The target is Protein PHLOEM PROTEIN 2-LIKE A9-like, from malvids.

Target sequence: MKQNRRQWNGTRSNDPVELVQVCWLEVTGSVEVKHGKKYQIGFKISLKADAFGWGGCPVFMMAKLGKKGKYTSRKMKPLDHLGKEAAEIPDEKVEILVPEQGENQLYFGLYEVWNGKWKGGLLIHHAFIREVK

Starting binder sequence: MVKKANKRLRVGEGEVVEVIVPSIEVDDDEIYAPFRVKVFGNTTTDKAVIRENLKRYKGLDDEEIEEILSALD

In silico complex, binder last:
């Protein structure tokens, strides 16, 4: 007998990743996207009230099509402007056009791998890849 | 049994910790993509070490790398 259990069958009960105490940060992922479409790439993040270390600390968003593709990058302002309500980053959208043929594996990431200062209180809720009409 | 990954990341000096987050939902317009979070307890202030590491990120050009390094003073 099959049960219809909406909540446990989905992955929506996803606690954010909390960076409690870290220095360098490397977030990476990949996903297959559709040919001939344009996508916005980003993350949904928030800062706890006791967050620290993110001031003066720029972060980069990078994306490419295909494992050997060329990255497009976007420097972001320091994340200490964010609050407790989750918000999408980057403010200036990162978009990628997927050609009609060829590479359709999207590689993306969020990088801060240069500042040796301790940081904490950042919540990473999800990475989103959104079609642009 | 679904194994819950530890999503509270704390790293000690010189250590590396990571977690993988699977995709959550896909609809016609939007993918909540899977991603890996990798964090480091790297406290180095040696700009030569940092510059060499930054060169591995091909989305950064030399001007961006030098801008990052100058901001570390």
């Amino acid at each position: 007998m099959k049960q219809n259990r909406r909540q446990w069958n989905g992955t929506r009960s996803n606690d954010p990743v909390e960076l409690v105490q870290v220095c360098w940060l490397e977030v990476t992922g990949s996903v297959e996207v559709k040919h001939g479409k344009k996508y916005q790439i980003g993350f949904k993040i928030s800062l706890k009230a006791d967050a620290f270390g993110w001031g003066g600390c720029p972060v980069f968003m990078m994306a490419k099509l295909g494992k050997k593709g060329k990255y497009t990058s976007r420097k972001m302002k320091p994340l200490d402007h964010l609050g407790k309500e989750a918000a999408e980053i980057p403010d200036e959208k990162v978009e990628i056009l997927v050609p009609e043929q060829g590479e359709n594996q999207l590689y993306f990431g969020l990088y801060e791998v240069w500042n040796g200062k301790w940081k904490g209180g950042l919540l990473i809720h999800h990475a989103f890849i959104r079609e642009v009409k | 049994m679904v194994k819950k990954a530890n999503k509270r990341l704390r790293v000690g000096e010189g250590e590396v910790v990571e977690v993988i987050v699977p995709s959550i939902e896909v609809d016609d317009d939007e993918i909540y993509a899977p991603f890996r979070v990798k964090v480091f307890g790297n406290t180095t202030t040696d700009k030569a070490v940092i510059r060499e590491n930054l060169k591995r990120y091909k989305g950064l050009d030399d001007e961006e790398i030098e801008e990052i390094l100058s901001a570390l003073d």

All structures and outcomes described here are computed predictions, assessed at the binding interface rather than measured.

## Variant 1: V11L and T43N

V11L and T43N are evaluated together for their effect on binding, and the predicted call is unfavorable. In the binder's first strand, L11 keeps its backbone pairing with target Q21 but loses valine's contact with V22. In a binder loop, N43 only grazes target W118, which threonine rests against. Either loss could matter, and the starting design remains the template for further edits.

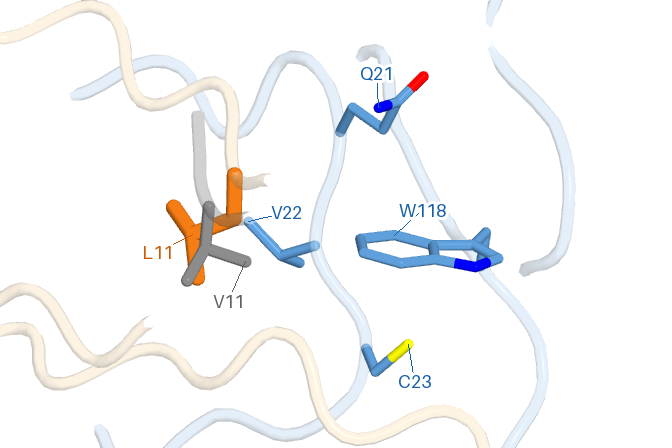
V11L near target Q21, V22, C23 and W118, with the old side chain gray, the new one orange and target residues blue. Only one of the repeated predictions is pictured each time, with dashes for its possible hydrogen bonds; a bond that most other predictions lack is treated as absent in the text.

## Variant 2: F40M

The F40M mutant looks like a wash in the model. Position 40, in the binder's fifth strand, forms backbone hydrogen bonds with target C23 and W24 and lies against W24. Methionine preserves all of this, suggesting that a flexible nonpolar chain can stand in for the ring. The template keeps F40.

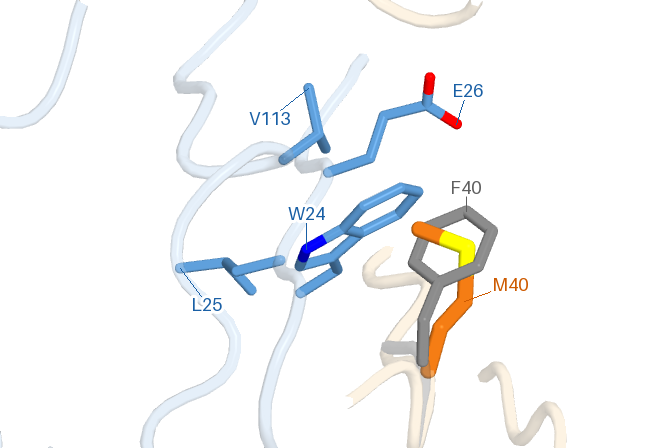
F40M with target W24, L25, E26 and V113.

## Variant 3: I31L and G41F

The model suggests that I31L with G41F leaves affinity lower than before. In the binder's fourth strand, L31 retains isoleucine's contact with target V31 and its backbone bond to I129. F41 reaches target W118, which glycine hardly meets, but neighboring binder residue F40 loses its backbone bond to target C23. The added ring may disturb strand pairing, though the edits are not separated. Neither is kept.

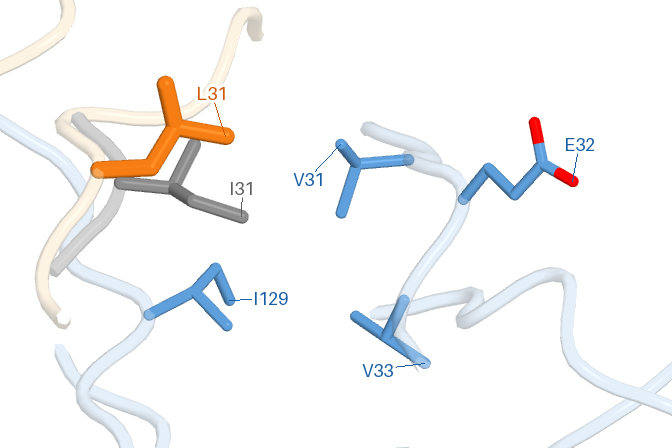
I31L with target V31, E32, V33 and I129.

## Variant 4: L9K and V11I

For L9K with V11I, the predicted effect on binding is strongly unfavorable. The model cannot place this variant reliably, so its contacts are unknown. In the template, binder L9 lies against target V17 and L19, and V11 against V22, while both pair with the target's backbone. A charge on this nonpolar surface is a plausible cause, although V11I may contribute. Both edits are dropped.

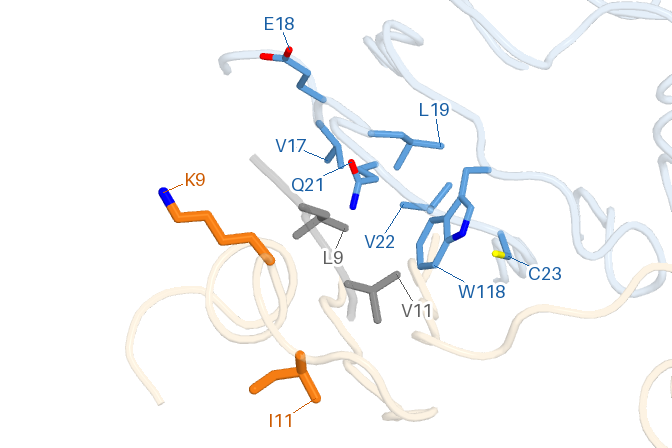
L9K and V11I laid onto the earlier design's pose, with target V17, E18, L19, Q21, V22, C23 and W118.

## Variant 5: Y32F

Y32F looks like an even trade in the prediction. With or without its hydroxyl, this ring in the binder's fourth strand sits against target H126 and F128, so the hydroxyl appears dispensable. The template keeps Y32.

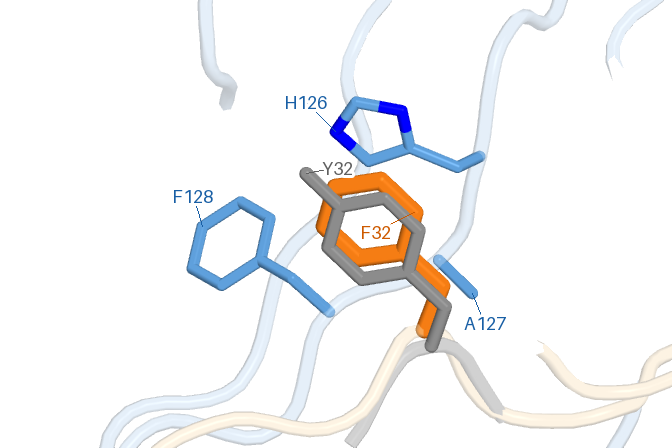
Y32F with target H126, A127 and F128.

## Variant 6: A33V and L54A

The model suggests that A33V with L54A leaves affinity about where it was. In a binder loop, V33 keeps alanine's contacts with target V31, F108 and I129 and extends to G29, S30, A127 and F128. In the first helix, the smaller A54 still touches target W114. A gain at one site could mask a loss at the other, or both edits could be neutral. Neither is adopted.

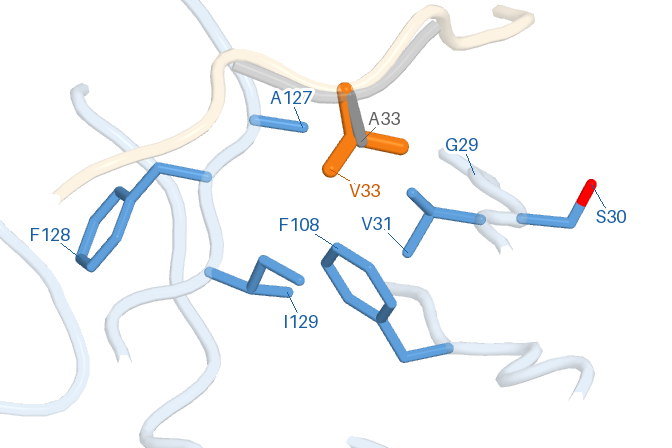
A33V with target G29, S30, V31, F108, A127, F128 and I129.

## Variant 7: E64D

E64D is evaluated for its effect on binding, and the predicted call is favorable. In the binder's second helix, glutamate only brushes target F60 and S73, whereas aspartate settles against F60. The charge is unchanged, so the shorter side chain may simply fit better, though this modest contact is an incomplete explanation. E64D enters the template.

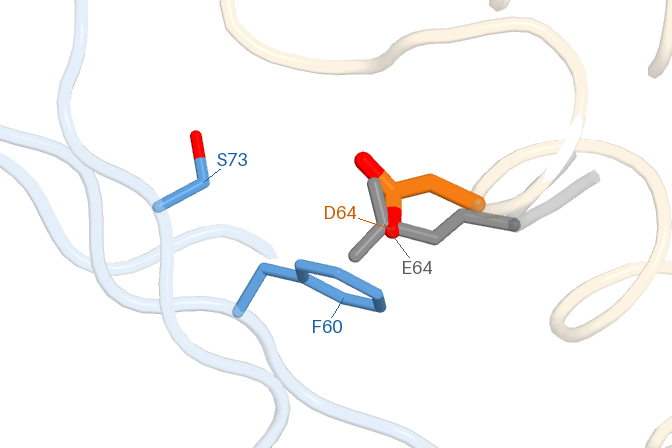
E64D with target F60 and S73.

## Variant 8: T43Y

The T43Y mutant looks like a step backward in the model. Tyrosine in this binder loop exchanges threonine's contact with target W118 for contacts with C23 and G116, and binder N53 loses touch with target W24. The large ring may fit this corner less well than compact threonine. T43 stays.

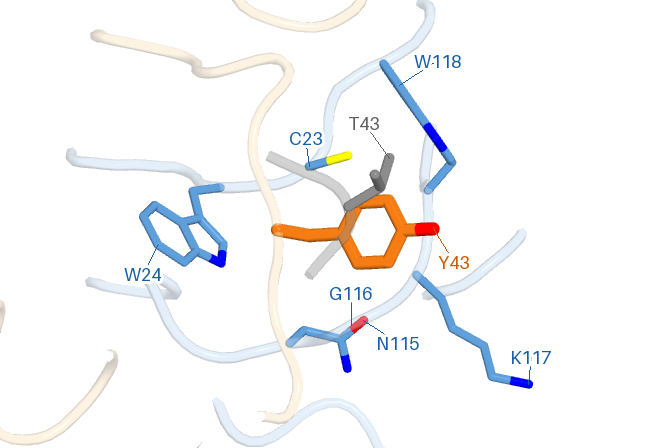
T43Y with target C23, W24, N115, G116, K117 and W118.

## Variant 9: F40M and T43E

The model suggests that F40M with T43E leaves affinity far lower than before. Binder M40 keeps its contacts with target C23 and W24, and E43 still touches W118, so contact with W118 is not enough. Binder N42 trades packing against target W24 for a hydrogen bond. Since F40M alone is neutral on the earlier template, suspicion falls on placing a carboxylate beside a largely nonpolar ring. Both edits are discarded.

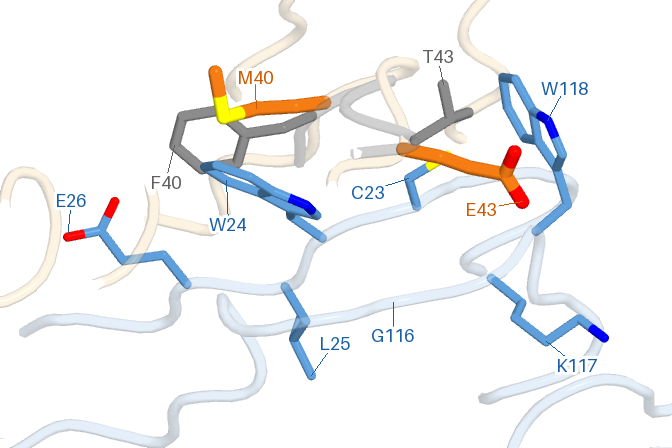
F40M and T43E with target C23, W24, L25, E26, G116, K117 and W118.

## Variant 10: K38A and Y57F

For K38A with Y57F, the predicted call on binding is unfavorable. In the binder's fifth strand, A38 preserves the backbone bond to target E26. In the loop after the first helix, F57 still meets target Y111 and V113 but lacks the hydroxyl that hydrogen-bonds to E26. That loss is a likely cost, although removing lysine's positive charge near E26 could also count. The template is unchanged.

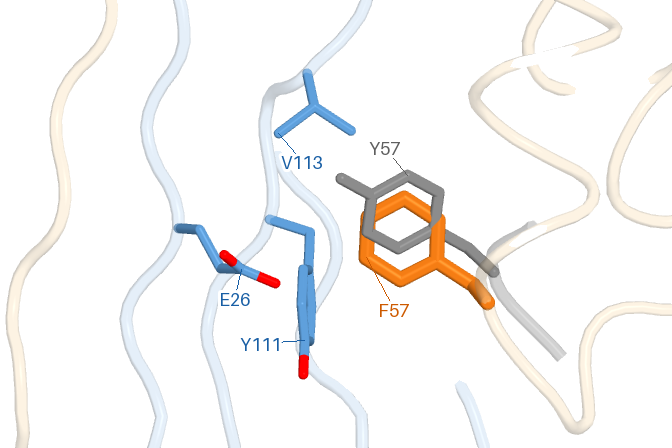
Y57F with target E26, Y111 and V113.

## Variant 11: F40M and L60I

The F40M and L60I mutant looks like a setback in the prediction. Binder M40 again preserves the contacts with target C23 and W24. In the loop between the helices, I60 retains target M62 but exchanges the target's F60 for W114. Given the earlier tolerance of F40M, isoleucine's branching near the backbone is the likelier problem. Neither edit is kept.

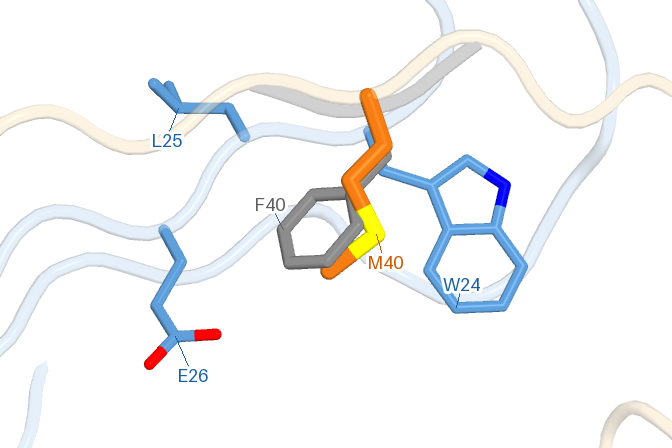
F40M with target W24, L25 and E26.

## Variant 12: L60F

The model suggests that L60F leaves affinity essentially unchanged. The binder's new ring keeps leucine's contacts with target F60 and M62 and adds Y111 and W114. This nonpolar patch seems to accommodate a larger residue without rewarding the extra contact. The template retains L60.

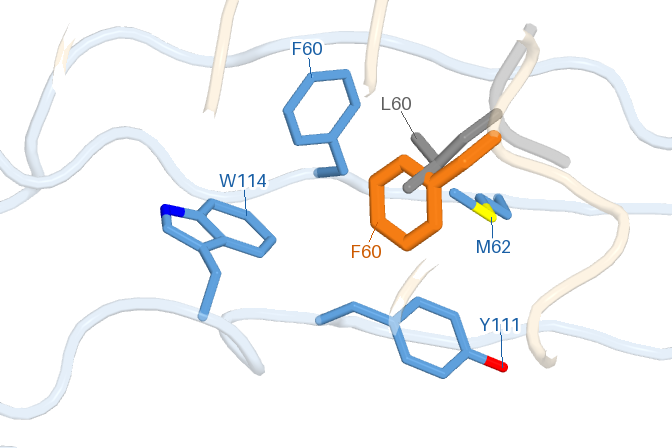
Binder edit L60F with target F60, M62, Y111 and W114.

## Variant 13: L9K and G12I

L9K and G12I are evaluated together, and the predicted call on binding is strongly unfavorable. Binder K9 still touches target V17 but loses L19 and the backbone bonds to V20 and Q21. In the following loop, I12 meets target V20, whereas glycine skims W118. Binder V11 now pairs with target E18, suggesting that the strand has slipped out of register. Both L9K variants fare badly, which implicates lysine without isolating it. The edits are dropped.

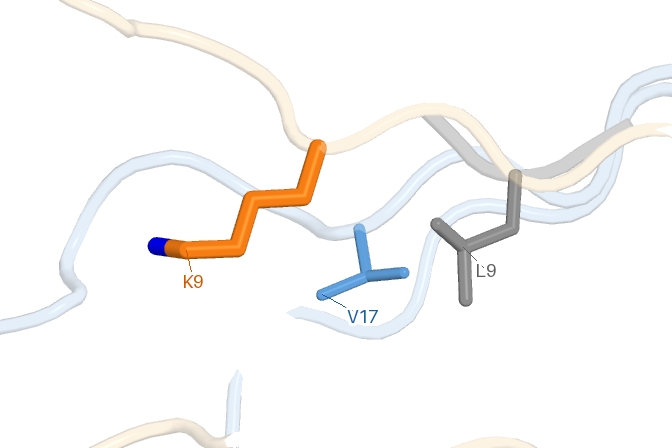
L9K near target V17, with the old binder laid onto the new pose.

## Variant 14: L54I

L54I looks like a step backward in the model. Both isomers touch target W114 from the binder's first helix, so the contacts do not explain the decline. Isoleucine's branching near the backbone may suit this helical site less well than leucine or alanine does. L54 stays.

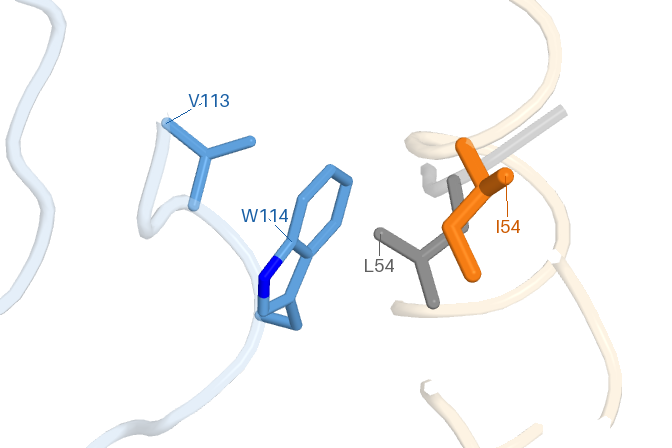
L54I with target V113 and W114.

## Variant 15: R8M

The model suggests that R8M leaves affinity about where it was. In the binder's first strand, methionine lies along target E18 and V20, as arginine does. It gives up the salt bridge to E18 but also removes a positive charge near target K48, and these effects may cancel. The template keeps R8.

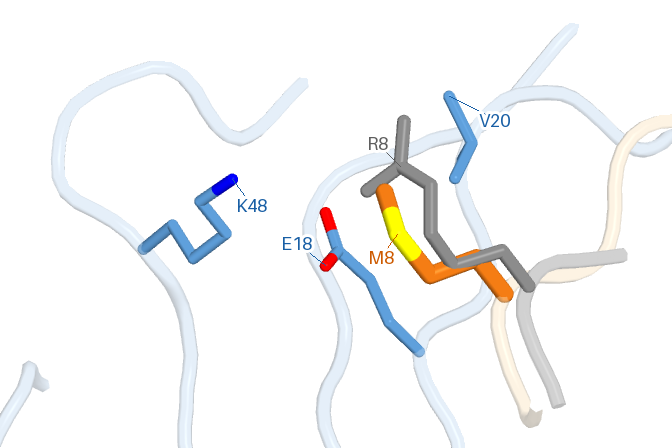
R8M with target E18, V20 and K48.

## Variant 16: S23G and N42I

For S23G with N42I, the predicted effect on binding is favorable. Both sit in binder loops, and position 23 has no persistent target contact as serine or glycine. I42 rests against target W24, as asparagine does, but offers the indole a more nonpolar surface. That could explain the gain, although glycine may help indirectly through loop geometry. Both edits enter the template.

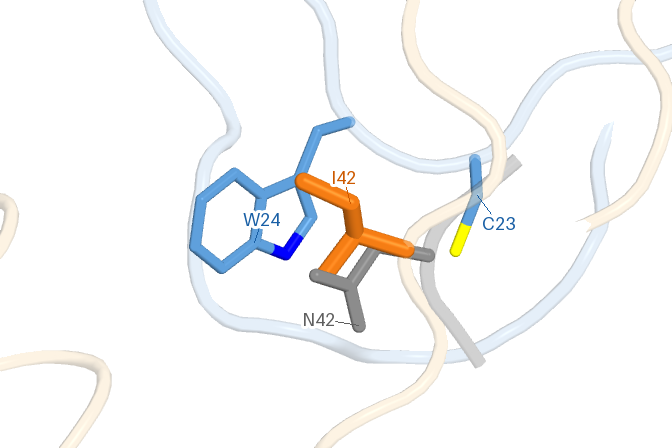
N42I with target C23 and W24.

## Variant 17: R8Y and I68D

The R8Y and I68D mutant looks like a large step backward in the prediction. Binder Y8 still touches target E18 but loses the salt bridge and the contact with V20. In the second helix, D68 keeps isoleucine's contact with target F60 but loses W114. Since R8M tolerates losing the salt bridge, a charge in this aromatic patch is a plausible cause, though tyrosine may share the blame. Neither edit is retained.

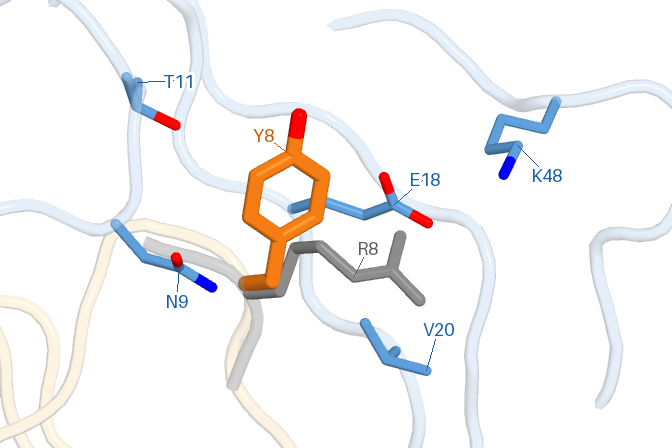
R8Y with target N9, T11, E18, V20 and K48.

## Variant 18: R8F and L72R

The model suggests that R8F with L72R leaves affinity lower than before. Binder F8 keeps contact with target E18 and V20, without the salt bridge. Near the end of the second helix, R72 still touches target W114 and hydrogen-bonds to its backbone, but loses leucine's contact with P58. Either a rigid ring at 8 or a charge at 72 could be responsible. The template stands.

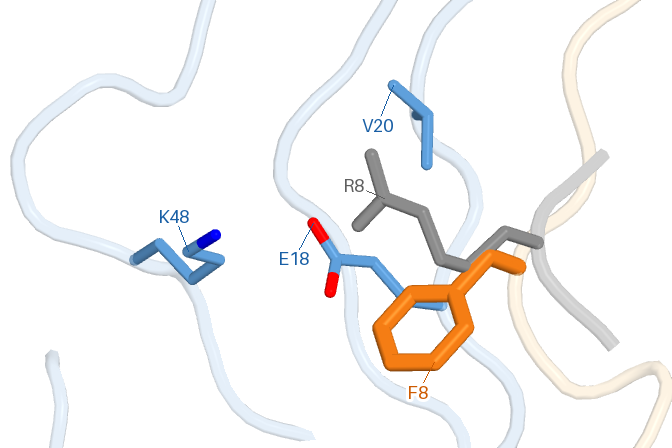
R8F with target E18, V20 and K48.

## Variant 19: R8M

R8M is evaluated on the updated template, and the predicted call on binding is neutral. Methionine again preserves contact with target E18 and V20 while removing both the attraction to E18 and the repulsion from K48. The salt bridge seems to offer little net benefit here, and R8 is left in place.

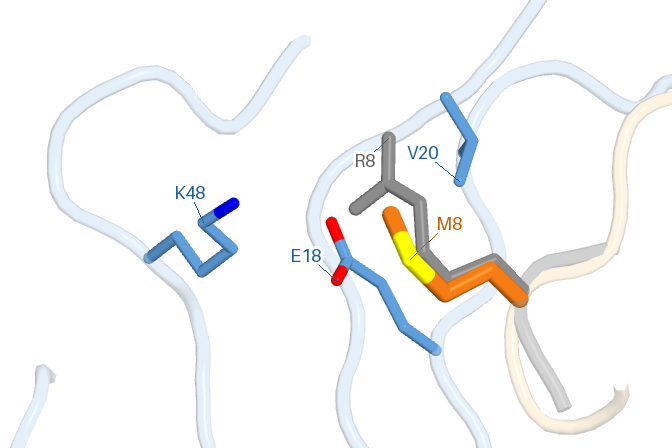
R8M with target E18, V20 and K48.

## The resulting design

The best design is variant 16, which carries S23G, N42I and E64D. It is predicted to bind better than the start, with a confidently modelled interface in which binder D61 and D64 both form salt bridges with target K70.

Final binder sequence: MVKKANKRLRVGEGEVVEVIVPGIEVDDDEIYAPFRVKVFGITTTDKAVIRENLKRYKGLDDEDIEEILSALD

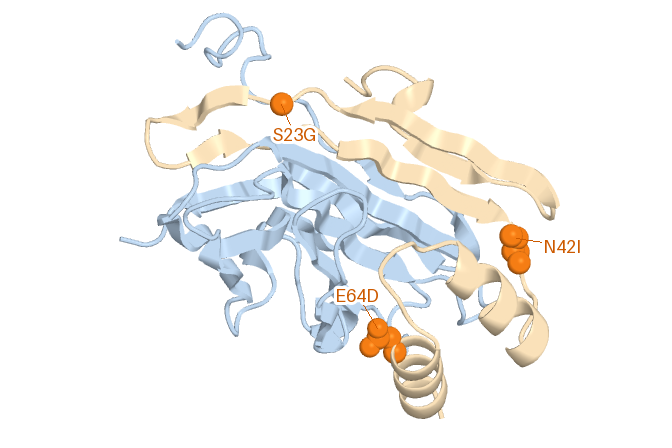
The whole final complex, with the target pale blue, the binder pale orange and the side chains that differ from the start as orange spheres.

## What the target wants

The predictions favor a binder that pairs its backbone with the target's strands: binder residues 7 to 11 along target E18 to Q21, 29 to 33 along A127 to E131, and 36 to 40 along C23 to T28. Nonpolar side chains accompany this pairing, including binder L9 against target V17 and L19, and binder F35 and V37, both untested, against V27 and I124.

Around target W24 and W118, the favored binder has phenylalanine or methionine at 40, threonine at 43, and isoleucine at 42, which is tested only alongside G23. Across target F60, M62 and W114, it has leucine at 54, leucine or phenylalanine at 60, the shorter aspartate at 64, and nonpolar I68 and L72. Binder Y57 is worth keeping for its hydrogen bond to target E26, while position 32 accepts tyrosine or phenylalanine and position 8 accepts arginine or methionine.

The predictions disfavor tyrosine at binder position 43 and isoleucine at 54. With less certainty, because the edits come in pairs, they also argue against charges at 9, 43, 68 and 72, rings at 8 and 41, and isoleucine at 60. Throughout, preserving strand pairing and nonpolar fit appears to matter more than adding contacts.